The surface that the binder covers is a mostly helical patch of the PIN domain from Moraxella equi, the target throughout. At its centre lies a greasy strip of aromatic and aliphatic side chains, and around it sit lysines and acids that can pair with opposite charges. PIN domains are best known as RNA-cutting enzymes. The binder is a nanobody, a single antibody domain that meets its target mainly through three loops, CDR1, CDR2 and CDR3. Every structure, contact and binding outcome described here comes from a structure prediction model, and none has been measured.

Target sequence: MMASYLLDTHTLLWWWVCPSSLSANARAQIANKDNQIFISLINLWELGIKYQKGKLPIAQKAVEWFEILAKEDGFVILSTKLIHARTASSYQQAHSDPFDRMLVAQAECERLILSRPYQTLLTKQKTILVQCKL
Starting nanobody sequence: QVQLQESGGGLVQAGGSLRLSCAASGTLSSNYAVGWYRQAPGKERELVAGIFSEIKIAYADSVKSRFTISRDNAKNTVYLQMNSLKPEDTAVYYCAAFNWLEPPKDYWGQGTQVTVSS

Predicted structure:
């Protein structure tokens, strides 16, 4: 079955750094050549601003190499459109993360399935770093 | 501290091959992203090929299928095999390494000239 996904920033970073840290289902869906995988300039922005503060220096190289890595994986990079920003601004959750608001809006406007961090991934972040020698 | 030294550049006719080597004086662990960049006169430096992580390798479209990046951890060396060379590949080629577990520090070689004659 063919599906179109928009990756959230956590999923994208771990796909590039250590895909064994993603769930088997996430890995299978991203690796499936019948699926269309989208990533966003919002991912790029979040990597550059948010993730370097979390002591993950590789995020800086993911920013620098963003386009070449995306192209090698066959990912489509979404630009930001007026409708994305307008839709994100209309959500009633005033305190939600602005990166997440934009990604949700892009997924909604472009009819994509947004990958989301799961609580299990967040809990295992330190284990993942040790396993991949990060 | 890591010091990088490129070798293997030179003059070659179009259609020919060259192999660039980048020897590191310090240990290049799996915690280093490594890449080859090039800069032609009057142009910005561009990433040509990179090993982002142990399993993620990427190439610029202009060199895909013609160039192959590899690293030999036992010899502490990064290679760029360049086949089917074209005059537009003429540039100074730089090896670079980026540590991503400690505060970021980029290490660059001094560059090696590659000239492809028509």
């Amino acid at each position: 079955m063919m599906a179109s996904y928009l990756l959230d920033t956590h999923t994208l970073l771990w796909w590039w750094v250590c895909p064994s840290s993603l769930s088997a289902n996430a890995r299978a869906q991203i690796a499936n050549k019948d699926n269309q995988i989208f990533i966003s300039l919002i991912n790029l922005w979040e990597l550059g601003i948010k993730y370097q503060k979390g002591k993950l220096p590789i995020a800086q190289k993911a920013v620098e190499w963003f386009e070449i890595l995306a192209k090698e994986d066959g990912f489509v990079i979404l630009s930001t459109k007026l409708i994305h920003a307008r839709t994100a601004s209309s959500y009633q959750q005033a305190h939600s993360d602005p990166f997440d608001r934009m990604l949700v809006a892009q997924a909604e406007c472009e009819r994509l399935i947004l990958s989301r961090p799961y609580q299990t991934l967040l809990t295992k972040q330190k284990t993942i770093l040790v396993q991949c020698k990060l | 501290q890591v010091q990088l030294q490129e070798s293997g550049g030179g003059l070659v006719q179009a259609g020919g091959s060259l192999r660039l080597s980048c020897a590191a004086s310090g240990t290049l662990s799996s915690n280093y992203a490594v890449g080859w960049y090039r800069q032609a006169p009057g142009k910005e430096r561009e990433l040509v090929a990179g090993i982002f992580s142990e399993i993620k390798i990427a190439y610029a479209d202009s060199v895909k299928s013609r160039f192959t990046i590899s690293r030999d951890n036992a010899k502490n060396t990064v290679y760029l095999q360049m086949n089917s060379l074209k005059p537009e590949d003429t540039a100074v080629y730089y090896c670079a390494a980026f540590n991503w577990l400690e505060p970021p520090k980029d290490y660059w070689g001094q560059g090696t000239q590659v000239t492809v004659s028509s």

Residues are numbered sequentially along each chain, not by an antibody scheme. In the starting model, the binder's CDR2 supplies Phe52, which lies against target residues Trp16, Ile58, Lys61, Ala62, Trp65 and Leu69. Nearby, binder Lys56 forms a salt bridge with target Asp73, and binder Ser53 hydrogen-bonds to the backbone of target Trp16. CDR3 adds Phe98, Trp100 and Leu101 as hydrophobic contacts and Asp106 as a charged one. From the framework, binder Tyr37 hydrogen-bonds to target Glu64 and Trp65, while Leu47 covers target Trp65 and Ile68. Each variant below is compared with the current lead, which at first is this starting design.

The first variant carries Asp106Tyr, near the end of CDR3. In the starting design, binder Asp106 forms a salt bridge with target Lys61. With Asp106Tyr, binding comes out far weaker than for the current lead, as predicted. The model does not place Tyr106 reliably, so its new contacts are unknown. The likely reason is the lost negative charge: a neutral tyrosine cannot form a salt bridge with the lysine.

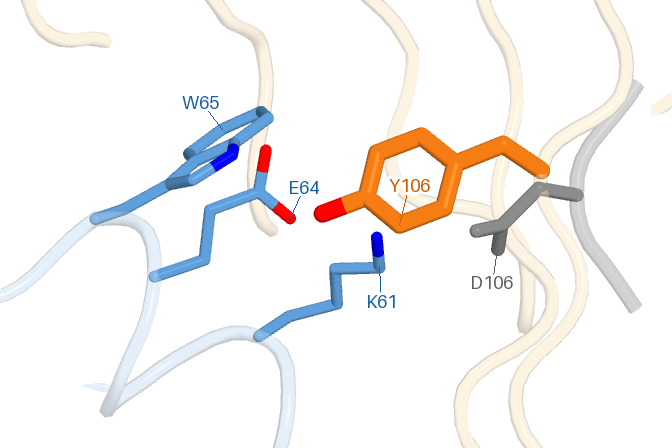
Asp106Tyr laid onto the earlier design's pose, with the old binder side chain in gray, the new one in orange and target residues Lys61, Glu64 and Trp65 in blue. Here and below, any dashes link polar atoms that lie close in one sampled model; the text follows the consensus of the predictions, so the two can differ.

The next variant combines Leu101Phe + Pro104Asp + Asp106Ser, all in CDR3. In the current lead, binder Leu101 rests against target Leu134, Pro104 against target Pro57, and Asp106 pairs with target Lys61. With the three substitutions tried together, binding to the target drops, per model. None of the new side chains has a dependable position. Serine, like tyrosine, carries no charge to offer Lys61, which may contribute, but the three effects cannot be separated.

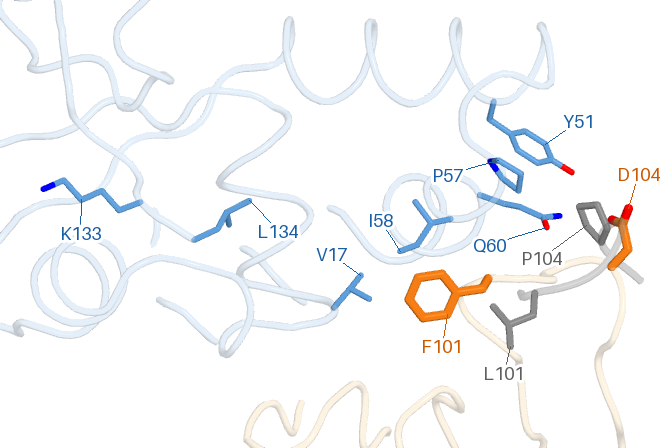
Leu101Phe + Pro104Asp beside target residues Val17, Tyr51, Pro57, Ile58, Gln60, Lys133 and Leu134.

Lys56Glu + Asp106His changes a charged residue in each of two loops. Binder Lys56, in CDR2, lies along target Trp16 and Leu69 and forms a salt bridge with target Asp73; binder Asp106 holds its salt bridge with target Lys61. Binding is evaluated for the pair, which is predicted to hurt it badly. Neither new residue is confidently placed. A plausible reason is charge: glutamate at position 56 would face Asp73 with a like charge, although the histidine may share the blame.

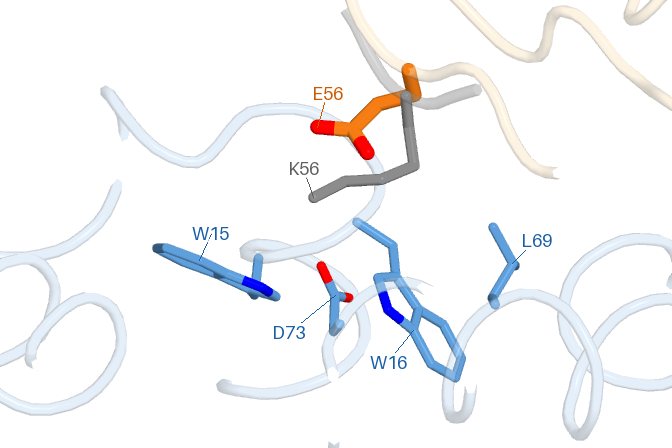
Lys56Glu laid onto the earlier design's pose, near target residues Trp15, Trp16, Leu69 and Asp73.

Leu28Ile lies in CDR1, where binder Leu28 has no lasting contact with the target. The Leu28Ile variant's affinity for the target is estimated to be higher than that of the current lead, and the substitution is carried forward. Ile28 makes no lasting contact either, and binder Phe98 even loses its contact with target Trp65. The exchange keeps a hydrophobic side chain of similar size, and the listed contacts do not explain the gain.

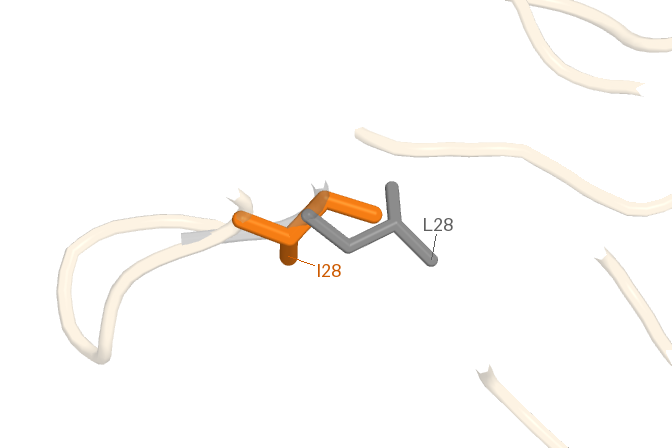
Leu28Ile in CDR1, with no target residue close enough to be drawn.

Trp100Ile + Pro103Gly reshapes the middle of CDR3. Binder Trp100 sits against target Val17 and Ile58, while binder Pro103 has no steady partner. With both substitutions in place, the binder appears to outbind the current lead in the model, and both are kept. Ile100 still covers target Ile58 and now shares a backbone-to-backbone hydrogen bond with it; Gly103 just reaches target Pro57. Binder Glu102 gains a salt bridge with target Lys126, while Pro104 gives up its packing on target Pro57 and Asp106 comes near the like charge of target Glu64. The smaller isoleucine may suit this greasy spot while leaving the loop room to settle, but the glycine's share is unknown.

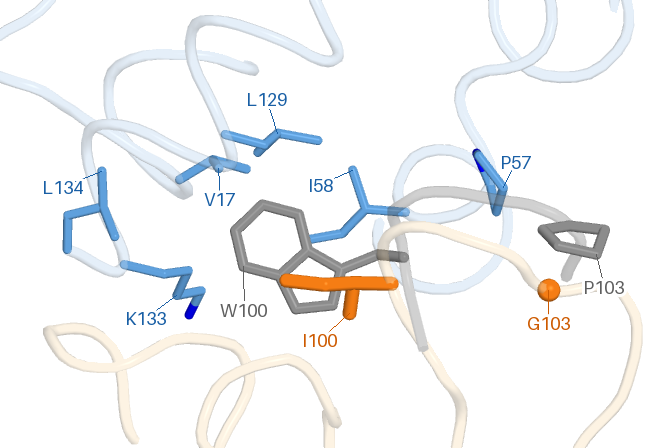
Trp100Ile + Pro103Gly near target residues Val17, Pro57, Ile58, Leu129, Lys133 and Leu134.

Asn31Leu + Gly35Asp + Asn99Gly spreads across CDR1 and CDR3. All three original residues are marginal: binder Asn31 grazes target Lys133, Gly35 grazes target Trp65, and Asn99 grazes target Pro57. With this trio, binding comes out far weaker than for the current lead, by prediction. The model gives no trustworthy placement for any of the replacements. One possible cause is Gly35Asp, which puts a larger, charged side chain where glycine has none, but no variant tests it alone.

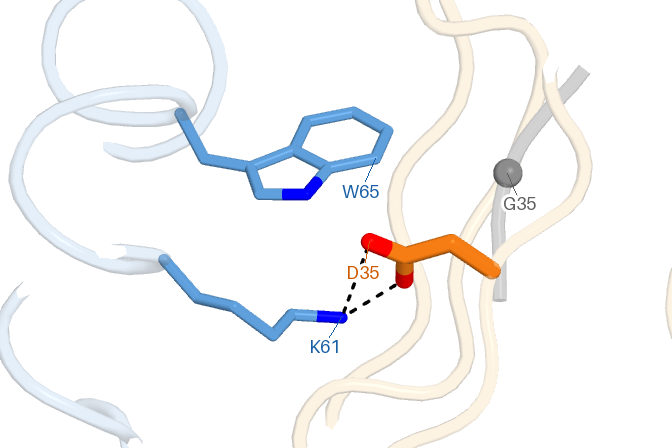
Gly35Asp in CDR1 near target residues Lys61 and Trp65.

Val34Phe enlarges a CDR1 residue that has only slight contact with target Trp65. When it is tried, binding to the target drops, per model. Phe34 touches Trp65 as lightly as valine did. Elsewhere, binder Ser30 and Glu54 move against target Lys133, but Phe98 loses Gln60, Ile100 loses its backbone hydrogen bond with Ile58, and Glu102 loses Lys126. The larger ring wins no contact of its own, so its bulk may be shifting the neighbouring loops.

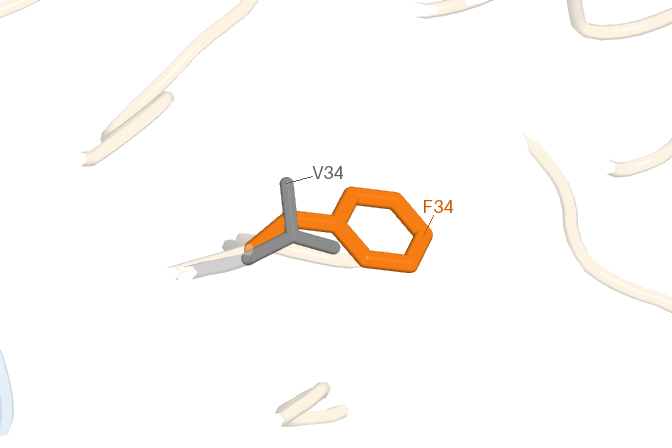
Val34Phe in CDR1, with no target residue close enough to be drawn.

Asn31Asp puts a negative charge in CDR1, where binder Asn31 skims target Lys133. Binding is evaluated for this single substitution, which is predicted neither to help nor to hurt it. Asp31 still only skims Lys133, and no salt bridge is seen. Binder Tyr59 gains a backbone hydrogen bond to target Glu72 and Ile100 settles against Lys133, while the link from Glu102 to target Lys126 goes. The opposite charge seems to add little here because the contact stays so slight.

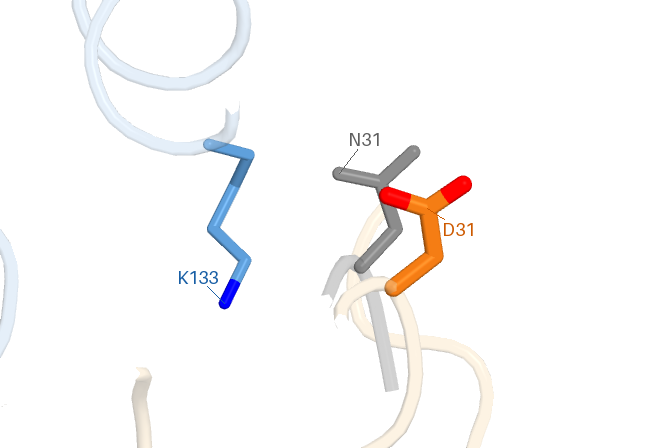
Asn31Asp in CDR1 beside target residue Lys133.

Ala33Met + Gly50Met places two long side chains where CDR1 and CDR2 face the target. Binder Ala33 lightly touches target Lys61 and Trp65, and binder Gly50 lightly touches Trp65. The double variant's affinity for the target is estimated to be far lower than that of the current lead. Neither methionine has a well-defined position. Crowding is the likely trouble, since both original residues are small and already close to Trp65, though the two substitutions cannot be told apart.

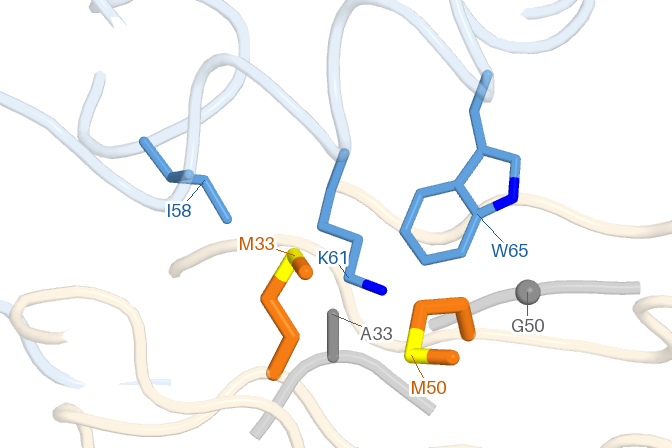
Ala33Met + Gly50Met near target residues Ile58, Lys61 and Trp65.

Phe52Val trims the broadest CDR2 contact. In the current lead, binder Phe52 covers target Trp16, Val17, Ile58, Lys61, Ala62, Trp65 and Leu69. With valine in place, the binder appears to underperform the current lead, according to the model. Val52 keeps only Val17, Trp65 and Leu69. Binder Ser53 also loses its hydrogen bond to the backbone of Trp16, and Glu102 its salt bridge with Lys126. The simplest reading is size: valine is too small to fill the space that the phenyl ring occupies.

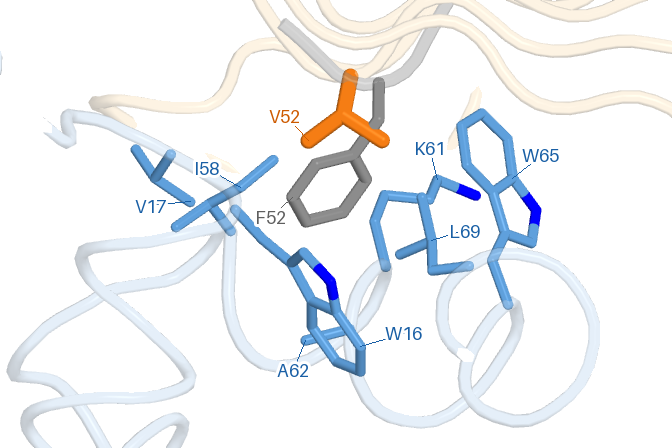
Phe52Val in CDR2 near target residues Trp16, Val17, Ile58, Lys61, Ala62, Trp65 and Leu69.

Ile57Val makes a small cut at a CDR2 position where binder Ile57 brushes target Glu72. With Ile57Val, binding comes out about equal to the current lead in the prediction. Val57 brushes Glu72 just as isoleucine did, and the one listed loss is the salt bridge between binder Glu102 and target Lys126. A residue with so little contact probably has little to lose by becoming smaller.

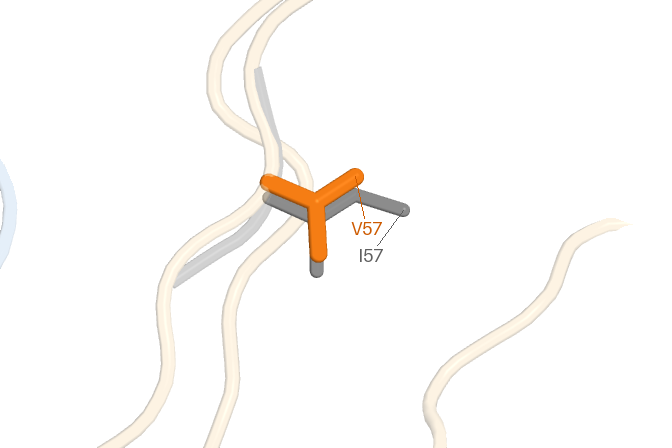
Ile57Val in CDR2, with no target residue close enough to be drawn.

Gly50Asp + Phe52Leu + Ile100Asp alters three residues facing the hydrophobic strip. Binder Gly50 grazes target Trp65, Phe52 spans the strip from target Trp16 to Leu69, and Ile100 packs against target Ile58 while sharing a backbone hydrogen bond with it. With all three tried at once, binding to the target drops sharply, per model. No new side chain is placed with confidence. Two added acids in largely greasy surroundings are a reasonable suspect, but the loss of the phenyl ring may matter as well.

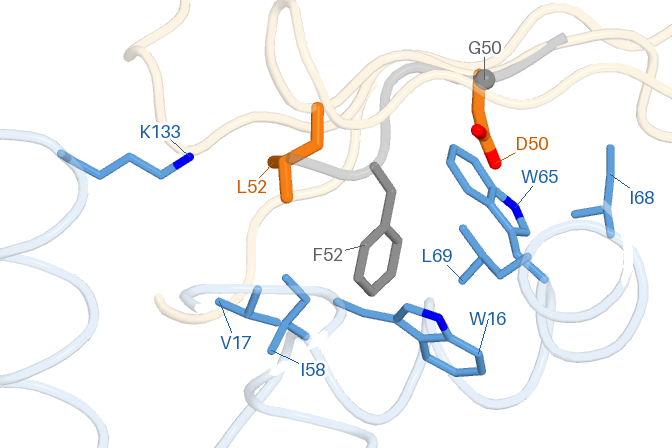
Gly50Asp + Phe52Leu laid onto the earlier design's pose, near target residues Trp16, Val17, Ile58, Trp65, Ile68, Leu69 and Lys133.

Ile57Phe returns to the CDR2 position beside target Glu72, this time with a larger side chain in place of the lightly touching isoleucine. Binding is evaluated for the variant, and the substitution is predicted neither to help nor to hurt. Phe57 has the same faint contact with Glu72, and again only the bridge from binder Glu102 to target Lys126 disappears. The added ring finds no new partner on the target, which fits the unchanged outcome.

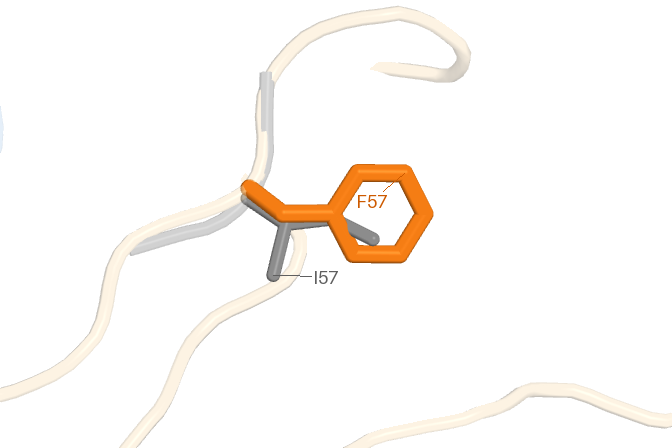
Ile57Phe in CDR2, with no target residue close enough to be drawn.

Gly50Lys + Leu101Pro joins a CDR2 substitution to one in CDR3. Binder Gly50 lightly meets target Trp65, and binder Leu101 now packs against target Leu129. The double variant's affinity for the target is estimated to be far lower than that of the current lead. The model is unsure where either new side chain goes. Lysine is long and charged where glycine was minimal, and proline restricts the backbone; either could be responsible.

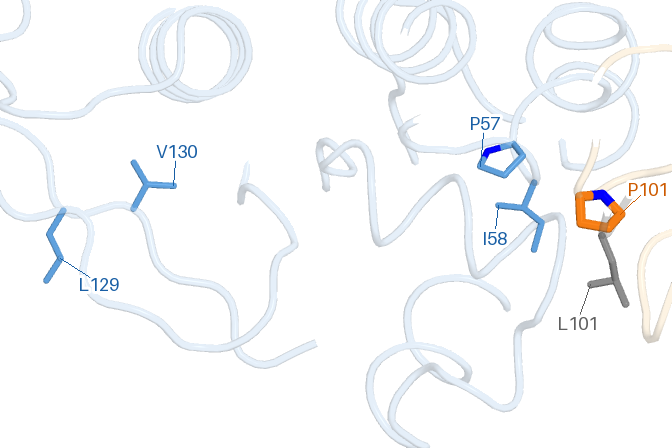
Leu101Pro in CDR3 near target residues Pro57, Ile58, Leu129 and Val130.

Phe52Tyr + Ser53Ala + Phe98Trp changes neighbouring parts of the main contact. Binder Phe52 covers the strip from target Trp16 to Leu69, Ser53 hydrogen-bonds to the backbone of Trp16, and Phe98 lies against target Pro57, Gln60 and Lys61. With the three in place, the binder appears to underperform the current lead by a wide margin, in the model. Tyr52 gains hydrogen bonds to the backbone of Ile58 and Ala62 but no longer reaches Trp16. Ala53 packs on Val17, and Trp98 trades Pro57 and Gln60 for Trp65. Binder Tyr59 gains a backbone hydrogen bond to target Glu72, yet Ala58 loses Ile68, Leu69 and Glu72. Alanine cannot replace serine's side-chain hydrogen bond, one likely cost among several.

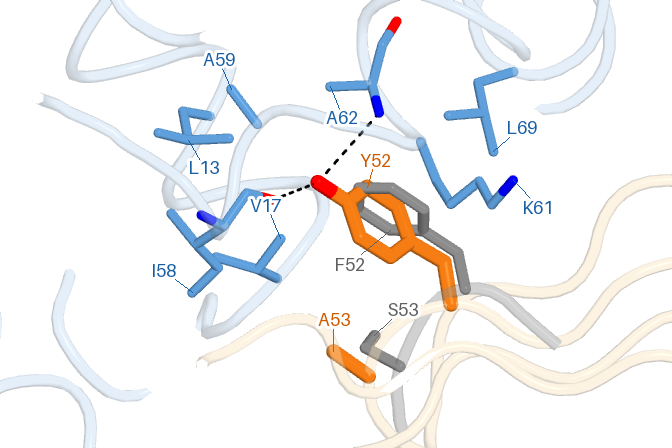
Phe52Tyr + Ser53Ala in CDR2 near target residues Leu13, Val17, Ile58, Ala59, Lys61, Ala62 and Leu69.

Ala33Ile + Ile51Trp adds bulk in CDR1 and CDR2. Binder Ala33 only lightly touches target Lys61 and Trp65, and Ile51 only lightly touches Trp65. With this pair, binding comes out weaker than for the current lead, as modelled. Ile33 does pack against Ile58, Lys61 and Trp65, while Trp51 gains nothing. Meanwhile binder Ser53 loses its hydrogen bond to Trp16, Ala58 loses Leu69 and Phe98 loses Gln60. The extra bulk may cost more in displaced neighbours than it earns directly.

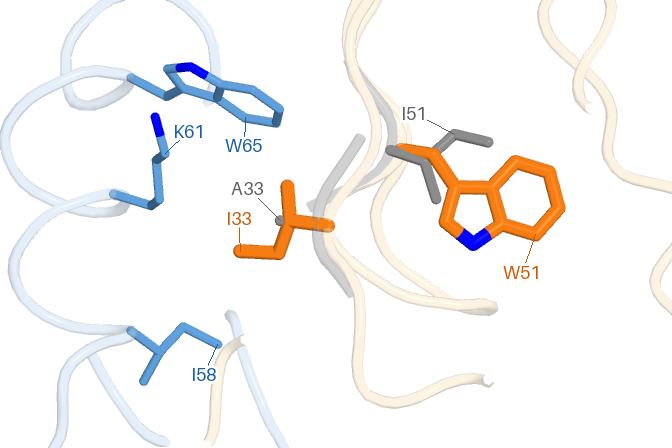
Ala33Ile + Ile51Trp near target residues Ile58, Lys61 and Trp65.

Ser53Thr + Phe98Ile + Asp106Arg revisits three contact positions. In the current lead, binder Ser53 hydrogen-bonds to the backbone of target Trp16, Phe98 packs on Pro57, Gln60 and Lys61, and Asp106 pairs with Lys61 while lying near the like charge of Glu64. With the trio tried, binding to the target falls steeply, per model. Thr53 merely grazes Trp16 and Val17, and Ile98 keeps only Lys61. Arg106 forms a salt bridge with Glu64 but sits near the like charge of Lys61. Binder Leu101 gains target Leu134, while Ala58 loses Leu69, Ile100 its backbone bond with Ile58, and Glu102 its bridge to Lys126. Swapping one charge pair for another evidently does not make up for the combined losses.

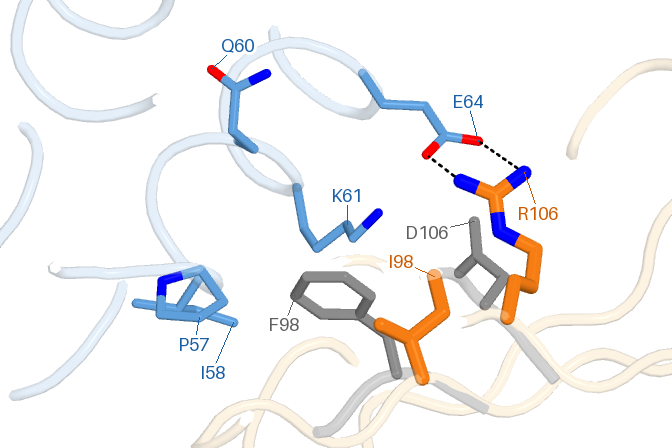
Phe98Ile + Asp106Arg in CDR3 near target residues Pro57, Ile58, Gln60, Lys61 and Glu64.

Gly50Ser + Ile55Val + Pro104Gly makes three modest changes in CDR2 and CDR3. Binder Gly50 grazes target Trp65, Ile55 rests on target Pro19, and Pro104 grazes target Gln60. Binding is evaluated for the combination, which is predicted to help it, and all three substitutions are carried forward. Ser50 now packs on Trp65, as does binder Ala33; Val55 stays on Pro19, and Gly104 still grazes Gln60. Binder Lys56 gains a hydrogen bond to the backbone of Leu69, and Tyr59 a backbone hydrogen bond to Glu72. Against this, Ile100 loses its backbone bond with Ile58, Leu101 loses Leu129 and Glu102 loses Lys126. Serine may be small enough to add contact without crowding, though credit cannot be divided among the three.

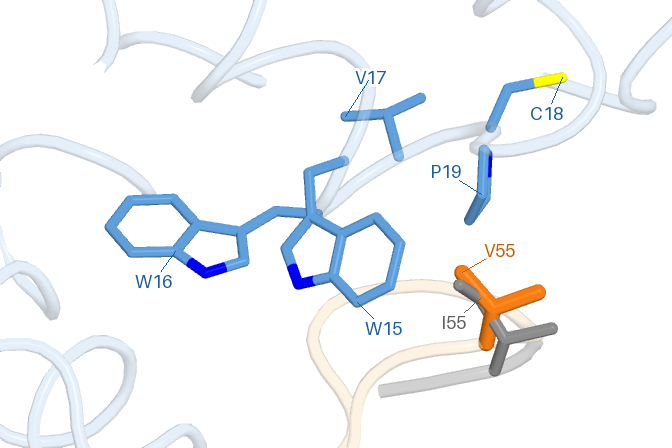
Ile55Val in CDR2 near target residues Trp15, Trp16, Val17, Cys18 and Pro19.

The last lead is the overall best, and its predicted binding is far stronger than that of the starting design. It carries Leu28Ile, Gly50Ser, Ile55Val, Trp100Ile, Pro103Gly and Pro104Gly.

Final nanobody sequence: QVQLQESGGGLVQAGGSLRLSCAASGTISSNYAVGWYRQAPGKERELVASIFSEVKIAYADSVKSRFTISRDNAKNTVYLQMNSLKPEDTAVYYCAAFNILEGGKDYWGQGTQVTVSS

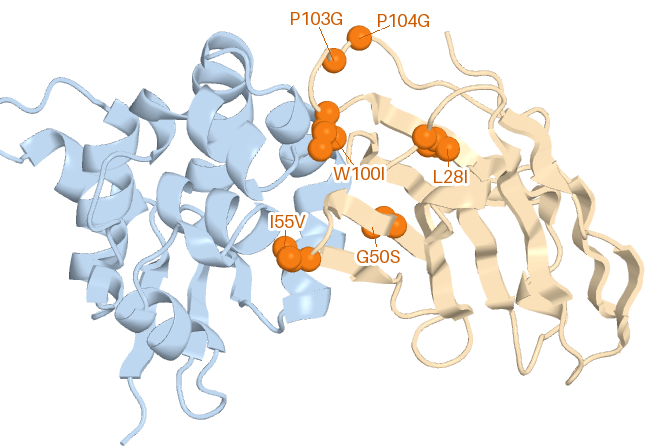
The whole final complex, with the target in pale blue, the binder in pale orange and the side chains that differ from the start as orange spheres.

What the predictions favor is a hydrophobic core with well-matched charges at its edge. Binder position 52 wants a full phenyl ring against the strip from target Trp16 to Leu69: valine alone weakens predicted binding, and leucine and tyrosine appear only in combinations that lose. Position 98 also seems to favor phenylalanine, though tryptophan and isoleucine were tried only alongside other changes. Position 100 accepts isoleucine against target Ile58 and Leu134, whereas aspartate there belongs to a much weaker combination.

Close to target Trp65, small residues are the safer choice. Position 50 does well with serine in a favorable trio, while methionine, aspartate and lysine all occur in far weaker variants. Alanine at position 33 and glycine at position 35 also look best left small, again on combined evidence, and valine at position 34 should not grow to phenylalanine.

For charge, position 106 wants an acid facing target Lys61. Tyrosine alone is strongly unfavorable, and serine, histidine and arginine fare no better in company. Position 56 suits a lysine that can reach target Asp73, and position 53 a serine that can bond to the backbone of Trp16; the evidence at both comes from combinations. The salt bridge from binder Glu102 to target Lys126 looks dispensable, since it vanishes in variants that hold level and in the final lead.

Elsewhere there is more freedom. Position 57 tolerates valine or phenylalanine, position 31 tolerates aspartate, and position 55 keeps its contact with target Pro19 as either isoleucine or valine. Isoleucine at position 28 is favored for reasons the contacts do not reveal. The main things to avoid are bulk beside Trp65, a lost or reversed charge opposite Lys61, and any trimming of the ring at position 52.